Client: The target is a cupin domain-containing protein from Nocardioides: MSAKEDGRVDLTRVAAELVGDLGNHASGRTARTIVHGSGLRTVVMALDTGRELADHKAPGPAVLQVLRGELELRWEGEVAVLREGELIPIPDAIHAVHAQTRCAFMLSVALPSA

The starting binder is a nanobody: QVQLQESGGGSVQPGGSLTLSCAASGYIDSTYAMGWFRQAPGKENEGVAAIDYDGIYTTYADSVKGRFTISRDNAKDTVYLRMNSLKPEDTAIYYCASWFITYDFGSGANYWGQGTQVTVSS

Computed backbone of the complex, before any changes:
């Protein structure tokens, strides 16, 4: 996928490409870095149905935006079900993502200074 | 089950070169960011280099910029660290590392290898 001259990215196309490529990955996961900034990292990931990103904690303030499909964000016994177009701030806790359908989501994370 | 296996460590003279390899197996593949940390005697772990999923973005510690190059071969699920112009202060145990989602040196990695020793001595 190519970016526009001014650095803009078509997230709908990125999400479709990553979901479309899931069958070529035994893990049932695909990912692409969208923004690689010194203070901001943005990544789009796709998951096949039933796949999970394991428990982890974000390195800074972060949000998750669903670009396609349906997923669960799980943390400390809580579950939030999220669909395309929804955004949730990621809790300051260990959390996991579980795909309810084939899905794609964007993570935007503020990175600490070096 | 996830396994990272480093190789290529050894002893070299100052100014020499080494290439480290890390073979990933189990559930680690091209959907993980990969990288290297090192720990010198009496010091804390420090990030050395990281590479994203498809190899488009790389990050280096200031102390190694221009001397070290990280790359990956996703067909082999292997990441490499080419180390040139080695200095005695590069002496450390070098650990392969991987990240699920976000990758940076400050948060630590999700998975770690067992480490390989690099010794640069005059």
């Amino acid at each position: 996928m190519s970016a526009k001259e001014d650095g803009r990215v078509d997230l709908t196309r990125v999400a479709a490409e990553l979901v479309g490529d899931l069958g070529n990955h035994a893990s049932g996961r695909t990912a692409r870095t969208i923004v690689h900034g010194s203070g901001l990292r943005t990544v789009v990931m796709a998951l096949d149905t039933g796949r999970e990103l394991a428990d982890h904690k974000a390195p800074g303030p972060a949000v998750l935006q669903v670009l396609r499909g349906e997923l669960e964000l799980r943390w400390e016994g809580e579950v939030a079900v999220l669909r395309e177009g929804e955004l949730i701030p990621i809790p300051d806790a260990i959390h996991a993502v579980h795909a309810q359908t084939r899905c794609a989501f964007m993570l935007s994370v503020a990175l600490p200074s070096a | 089950q996830v396994q990272l296996q480093e190789s290529g460590g050894g002893s070299v003279q100052p100014g020499g070169s080494l290439t480290l390899s890390c073979a990933a197996s189990g559930y680690i593949d091209s959907t993980y960011a990969m990288g290297w940390f090192r720990q010198a005697p009496g010091k804390e772990n420090e990030g050395v280099a990281a590479i994203d999923y498809d190899g488009i973005y790389t990050t280096y510690a200031d102390s190694v910029k221009g001397r070290f190059t990280i790359s990956r071969d996703n067909a082999k699920d292997t990441v490499y660290l080419r180390m040139n112009s080695l200095k005695p202060e590069d002496t450390a145990i070098y650990y392969c590392a991987s990240w699920f989602i976000t990758y940076d040196f400050g948060s630590g990695a999700n998975y770690w290898g067992q480490g390989t020793q690099v010794t640069v001595s005059s």

Consultant: All structures and binding effects discussed here come from computed predictions, not laboratory measurements.

Client: Numbering each chain sequentially, the first round gives the binder isoleucine in place of Tyr57, leucine in place of Thr102, glutamate in place of Asp104 and aspartate in place of Asn110. What happens?

Consultant: Predicted affinity falls sharply, so the starting design remains the incumbent. Originally, Tyr57 rests against the target's Thr33 and His36, and Thr102 against its Pro59. The variant cannot be placed reliably, and no single mutation can be blamed.

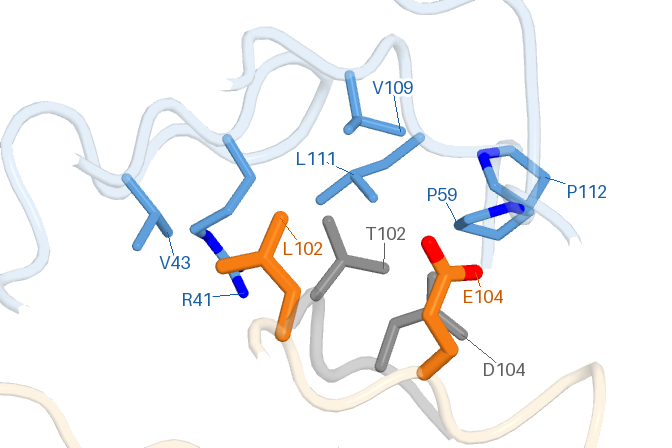
Leu102 and Glu104 overlaid on the earlier pose near target Arg41, Pro59 and Leu111, with old side chains gray, new ones orange and target residues blue. These views use one predicted model apiece and draw its polar contacts as dashes; the text counts only contacts that most of the models share.

Client: What about leucine in place of Thr102 with proline in place of Asp104?

Consultant: The modelled interaction gets stronger, and both mutations carry forward. The binder shifts, and Leu102 in CDR3 meets the target's Arg41, Val43, Leu107 and Val109. Pro104 lies against target Pro59 and Leu111, where aspartate made little contact. Nonpolar side chains probably suit this largely hydrophobic patch.

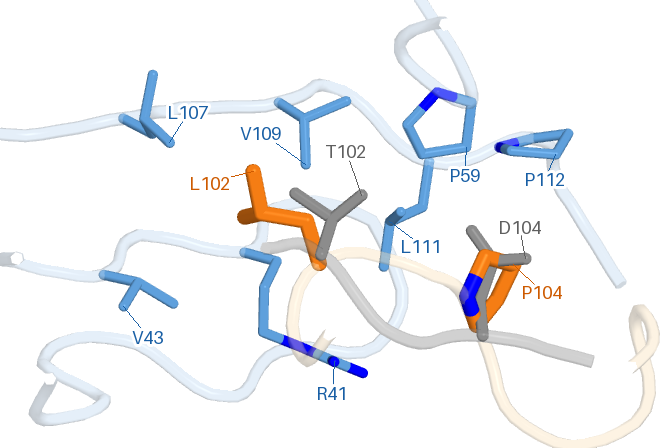
Leu102 and Pro104 beside target Val43, Pro59, Leu107 and Leu111.

Client: Next, serine in place of Asp29 and glutamate in place of Tyr57?

Consultant: That comes out far behind in the prediction. Asp29's hydrogen bond to target Ser27 and salt bridge to target Arg29 disappear. In a different pose, Glu57 hydrogen-bonds to the target's His25 and Ser27, apparently a poor exchange for those bonds and the tyrosine's packing.

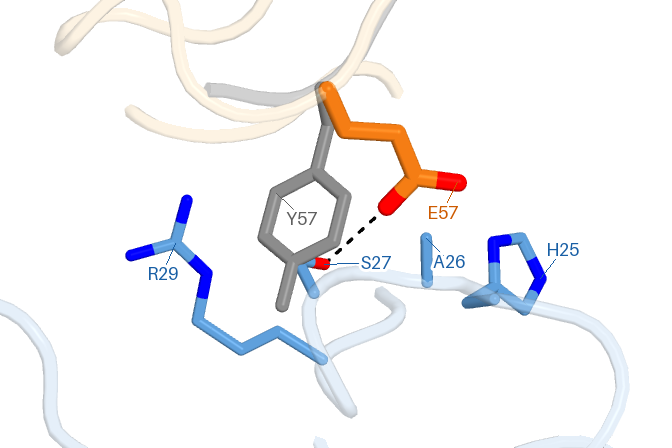
Glu57 near target His25 and Ser27, with the old binder overlaid on the new pose.

Client: And tyrosine in place of Asp29, arginine in place of Tyr57, valine in place of Ile101 and phenylalanine in place of Leu102?

Consultant: The modelled interaction gets much weaker, with no dependable pose. All four replaced residues touch the target, including Ile101 against its Val43, so the cause stays unresolved.

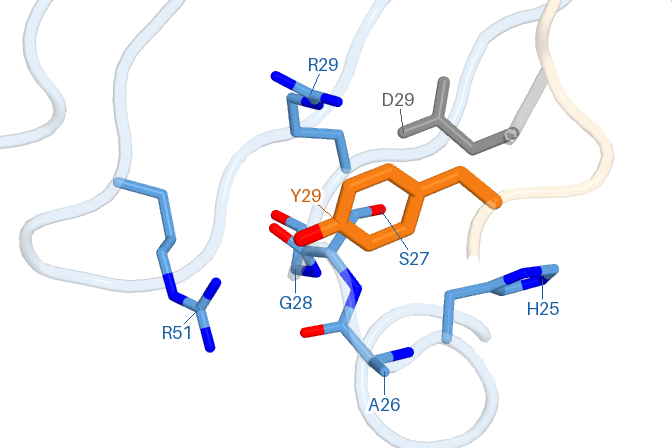
Tyr29 overlaid on the earlier pose near target Ser27 and Arg29.

Client: How about asparagine in place of Asp29, lysine in place of Ser30, phenylalanine in place of Thr31 and methionine in place of Tyr57?

Consultant: Predicted affinity drops steeply, and the placement is uncertain. In the incumbent, Ser30 hydrogen-bonds to the backbone of target Ala31. Removing CDR1's negative charge while adding lysine may be unfavorable near target Arg29.

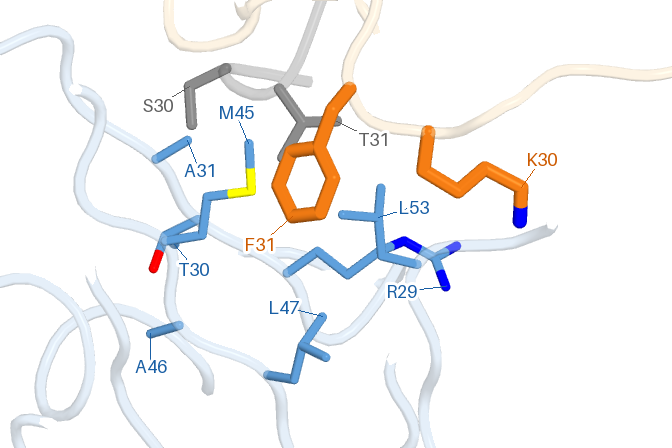
Phe31 and Lys30 near target Arg29, Ala31 and Met45.

Client: Phenylalanine in place of Tyr57, with asparagine in place of Tyr103?

Consultant: This pair lands far behind in the prediction, without a trustworthy pose. The incumbent's Tyr103 leans on target Pro59 and hydrogen-bonds to the backbone of target Lys57. Losing that ring plausibly costs more than losing a hydroxyl at 57.

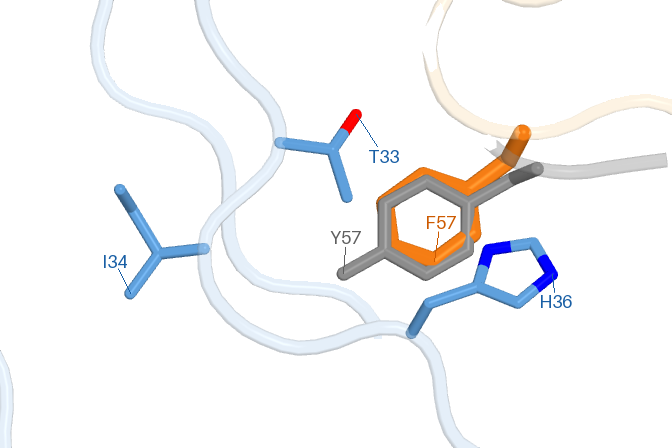
Phe57 beside target Thr33 and His36.

Client: What does methionine in place of Tyr27 do alongside phenylalanine in place of Leu102?

Consultant: It greatly weakens the modelled interaction. Tyr27 lies against the target's Ala26 and Ser27, and Leu102 against its strands. Phenylalanine might be too bulky there, but no reliable pose confirms that.

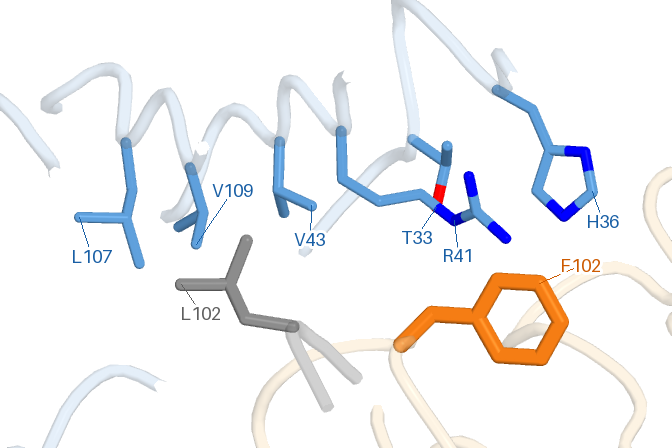
Phe102 near target Val43, Leu107 and Val109.

Client: Then glutamate in place of Ala33 and histidine in place of Ser107?

Consultant: Predicted affinity rises, making this the incumbent. Neither old residue has a lasting contact. Glu33 in CDR1 now forms a salt bridge with target Arg41, while His107 only grazes target Pro112. The charge pair is the likelier contributor, though the mutations arrive together.

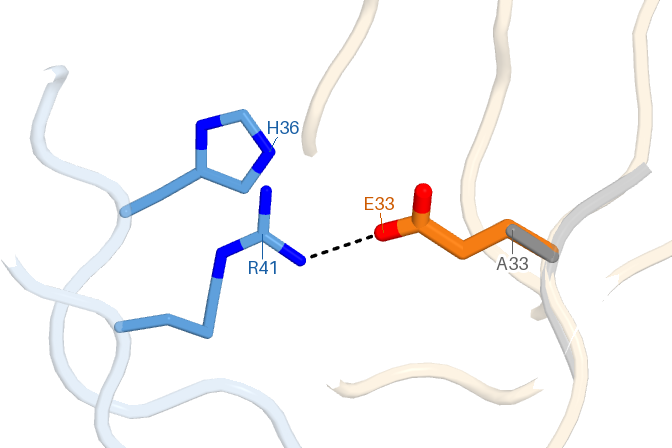
Glu33 near target His36 and Arg41.

Client: Glycine in place of Tyr103 and threonine in place of Pro104?

Consultant: The modelled interaction becomes far weaker. Both positions stop covering target Pro59, and the hydrogen bond to target Lys57 goes. Adding glycine and removing proline may also loosen CDR3.

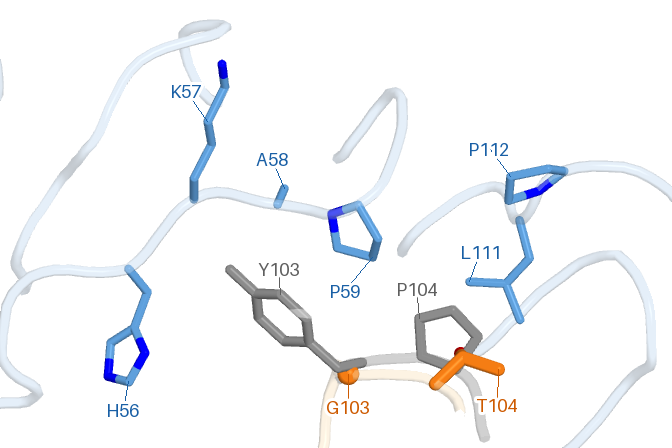
Thr104 and Gly103 near target Lys57, Pro59 and Leu111.

Client: What of tyrosine in place of Phe100 and asparagine in place of Ile101?

Consultant: Predicted affinity falls a long way. Phe100 sits against the target's Met45, Leu53 and His56; tyrosine loses Met45 but hydrogen-bonds to the backbone of target Ala54. Asn101 keeps isoleucine's backbone bond to target Arg41 and its contact with target Val43. With so much preserved, the cost may lie in burying polar groups against hydrophobic surface.

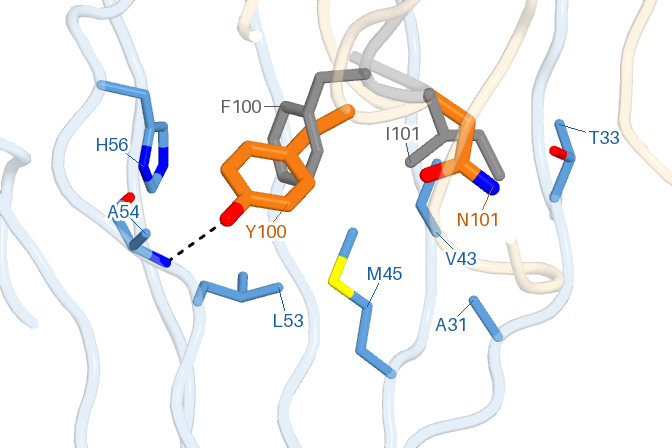
Asn101 and Tyr100 near target Val43, Met45, Leu53 and His56.

Client: Glutamine in place of Glu33, plus valine in place of Pro104?

Consultant: That comes out behind in the prediction. Neutral glutamine cannot keep the salt bridge to target Arg41, and valine retains target Pro112 but loses Pro59 and Leu111. Either loss could be responsible.

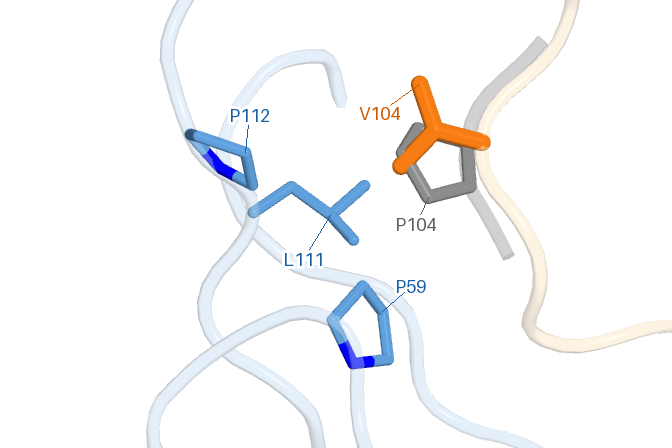
Val104 near target Pro59, Leu111 and Pro112.

Client: And serine in place of Asp29 with tyrosine in place of Phe100?

Consultant: The modelled interaction weakens greatly. Tyr100 keeps phenylalanine's packing partners, whereas Ser29 merely brushes the target's Ser27 and Arg29. That points toward aspartate's lost bonds, although the added hydroxyl at 100 may also hurt.

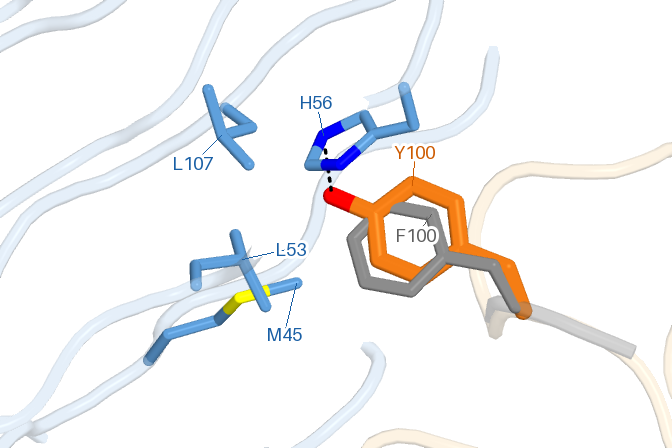
Tyr100 beside target Met45, Leu53 and His56.

Client: Now histidine in place of Tyr27, phenylalanine in place of Tyr57, valine in place of Ala109 and aspartate in place of Asn110?

Consultant: This comes out ahead in the prediction, and all four join the incumbent. Phe57 in CDR2 still rests on the target's Thr33 and His36, so the hydroxyl seems dispensable. His27 gives up packing against target Ser27, Val109 makes no stable contact, and Asp110 skims target His56. Elsewhere, Tyr103 trades its hydrogen bond for contact with target His56, and His107 reaches target Pro59. These contacts don't clearly explain the gain.

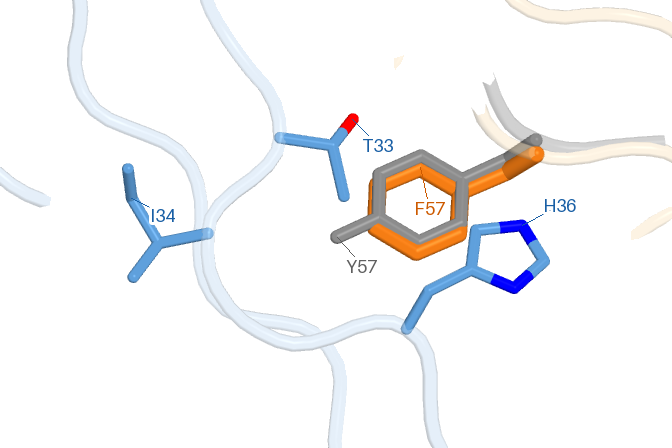
Phe57 alongside target Thr33, Ile34 and His36.

Client: What follows from glycine in place of Asp29, leucine in place of Phe57, glycine in place of Thr59 and lysine in place of His107?

Consultant: A large fall in predicted affinity, with no credible pose. The mutations remove the acid paired with target Arg29 and the rings against target His36 and Pro59. Thr59 has little contact to lose.

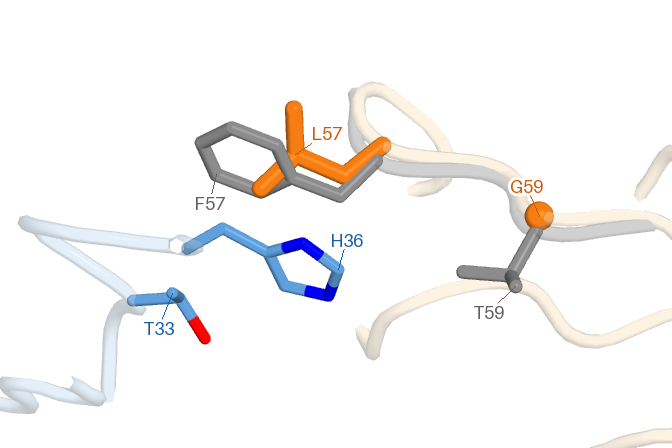
Leu57 and Gly59 overlaid on the earlier pose near target Thr33 and His36.

Client: Glycine in place of Glu33, leucine in place of Ile101, isoleucine in place of Leu102 and tyrosine in place of Pro104?

Consultant: The variant falls far behind in the prediction and has no reliable placement. Glycine cannot pair with target Arg41. The CDR3 mutations stay largely hydrophobic but change shape, which might spoil the fit against the target's Val43, Leu107 and Pro59.

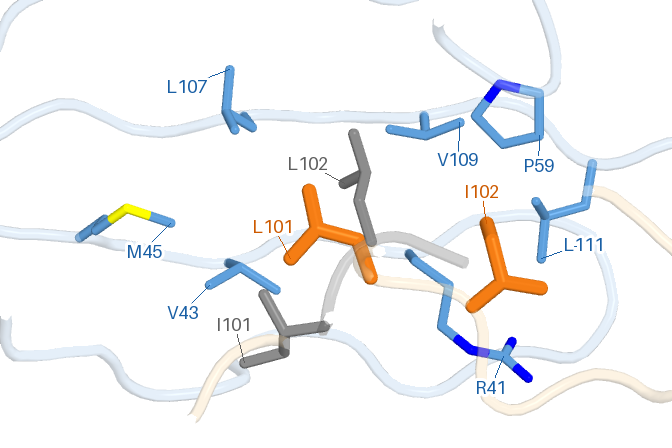
Leu101 and Ile102 near target Arg41, Val43 and Leu107.

Client: Aspartate in place of Ile101 and serine in place of Tyr103?

Consultant: The modelled interaction is much weaker, and its geometry is uncertain. A charge beside target Val43 is probably costly, and serine lacks the ring that covers the target's His56 and Pro59.

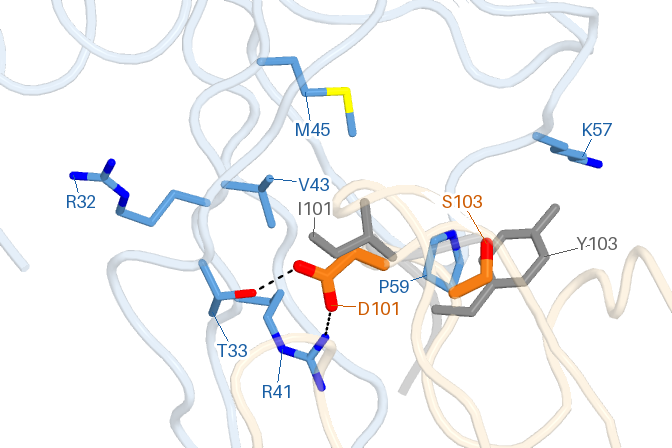
Asp101 and Ser103 near target Arg41, Val43 and Pro59.

Client: How about aspartate in place of Pro104 and asparagine in place of Asp110?

Consultant: Predicted affinity falls with these starting residues restored. Asp104 gains a salt bridge to target Arg41 and keeps target Leu111, but loses target Pro59. Binder positions 103 and 110 both lose touch with target His56. A new salt bridge evidently doesn't guarantee a net gain.

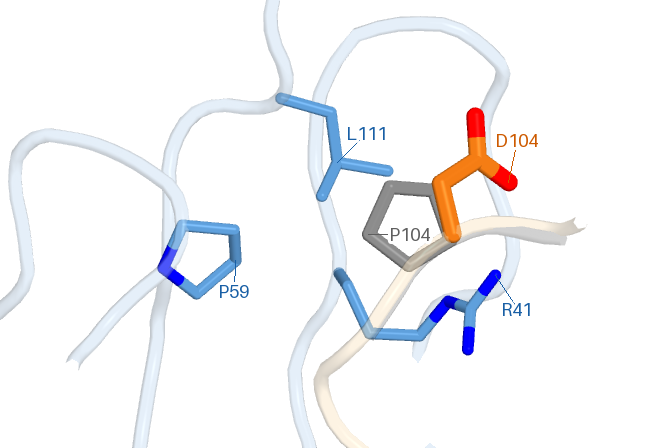
Asp104 beside target Arg41, Pro59 and Leu111.

Client: Alanine in place of Asp29, tryptophan in place of Tyr32, methionine in place of Leu102 and asparagine in place of Asp110?

Consultant: The prediction puts that far behind. Ala29 forfeits the bonds to the target's Ser27 and Arg29, and Met102 keeps target Leu107 but loses Val43. Trp32 and Asn110 make no sustained contact, where their predecessors had little.

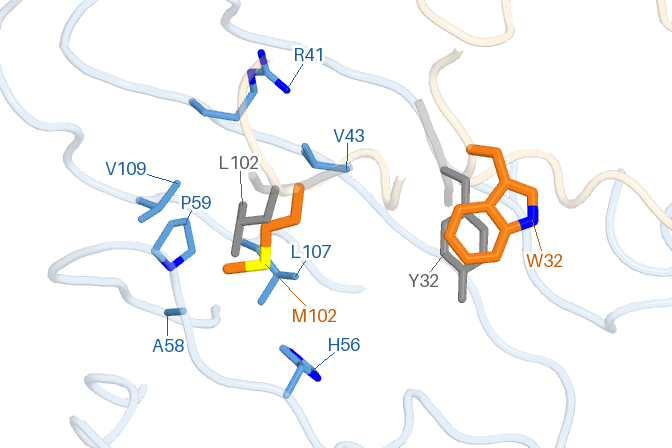
Met102 and Trp32, shown with target Val43, His56 and Leu107.

Client: And glutamate in place of Asp54 with serine in place of Tyr103?

Consultant: The modelled interaction gets weaker. The longer Glu54 forms a salt bridge with target Arg32, which aspartate hardly reaches, but Ser103 no longer covers the target's His56 and Pro59. Losing the ring seems to outweigh the new charge pair.

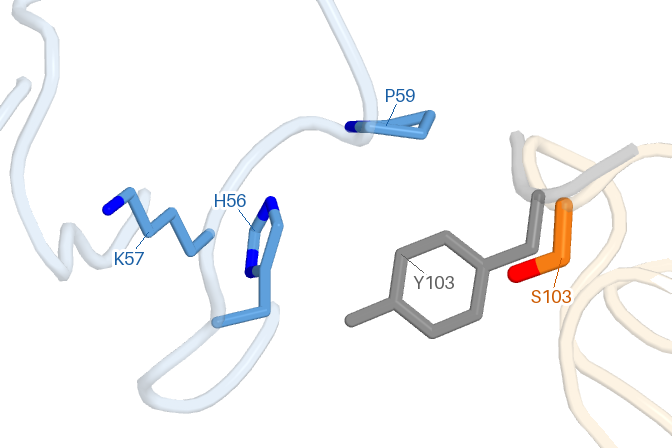
Ser103 near target His56, Lys57 and Pro59.

Client: Which design is best overall?

Consultant: The incumbent from round thirteen, which also carries the mutations of rounds two and eight, is far ahead of the start in the prediction, with a confidently modelled interface: QVQLQESGGGSVQPGGSLTLSCAASGHIDSTYEMGWFRQAPGKENEGVAAIDYDGIFTTYADSVKGRFTISRDNAKDTVYLRMNSLKPEDTAIYYCASWFILYPFGHGVDYWGQGTQVTVSS

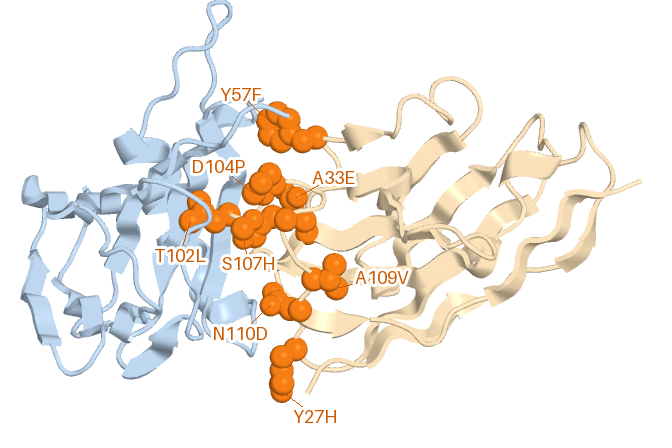
The final complex, with the target pale blue, the binder pale orange and side chains that differ from the start as orange spheres.

Client: So what does this target want from a binder?

Consultant: The predictions favor a hydrophobic CDR3: Phe100 against the target's Met45, Leu53 and His56, Ile101 and Leu102 over its Val43 and Leu107, and Tyr103 and Pro104 around its Pro59. They also favor acids at binder positions 29 and 33, paired with target Arg29 and Arg41, a small hydrogen-bonding residue at 30, and an aromatic ring at 57 against target Thr33 and His36.

They disfavor removing those acids, making 100 or 101 more polar, shrinking 103, or replacing Leu102 or Pro104. Because every round combines mutations, each single-position preference remains an inference.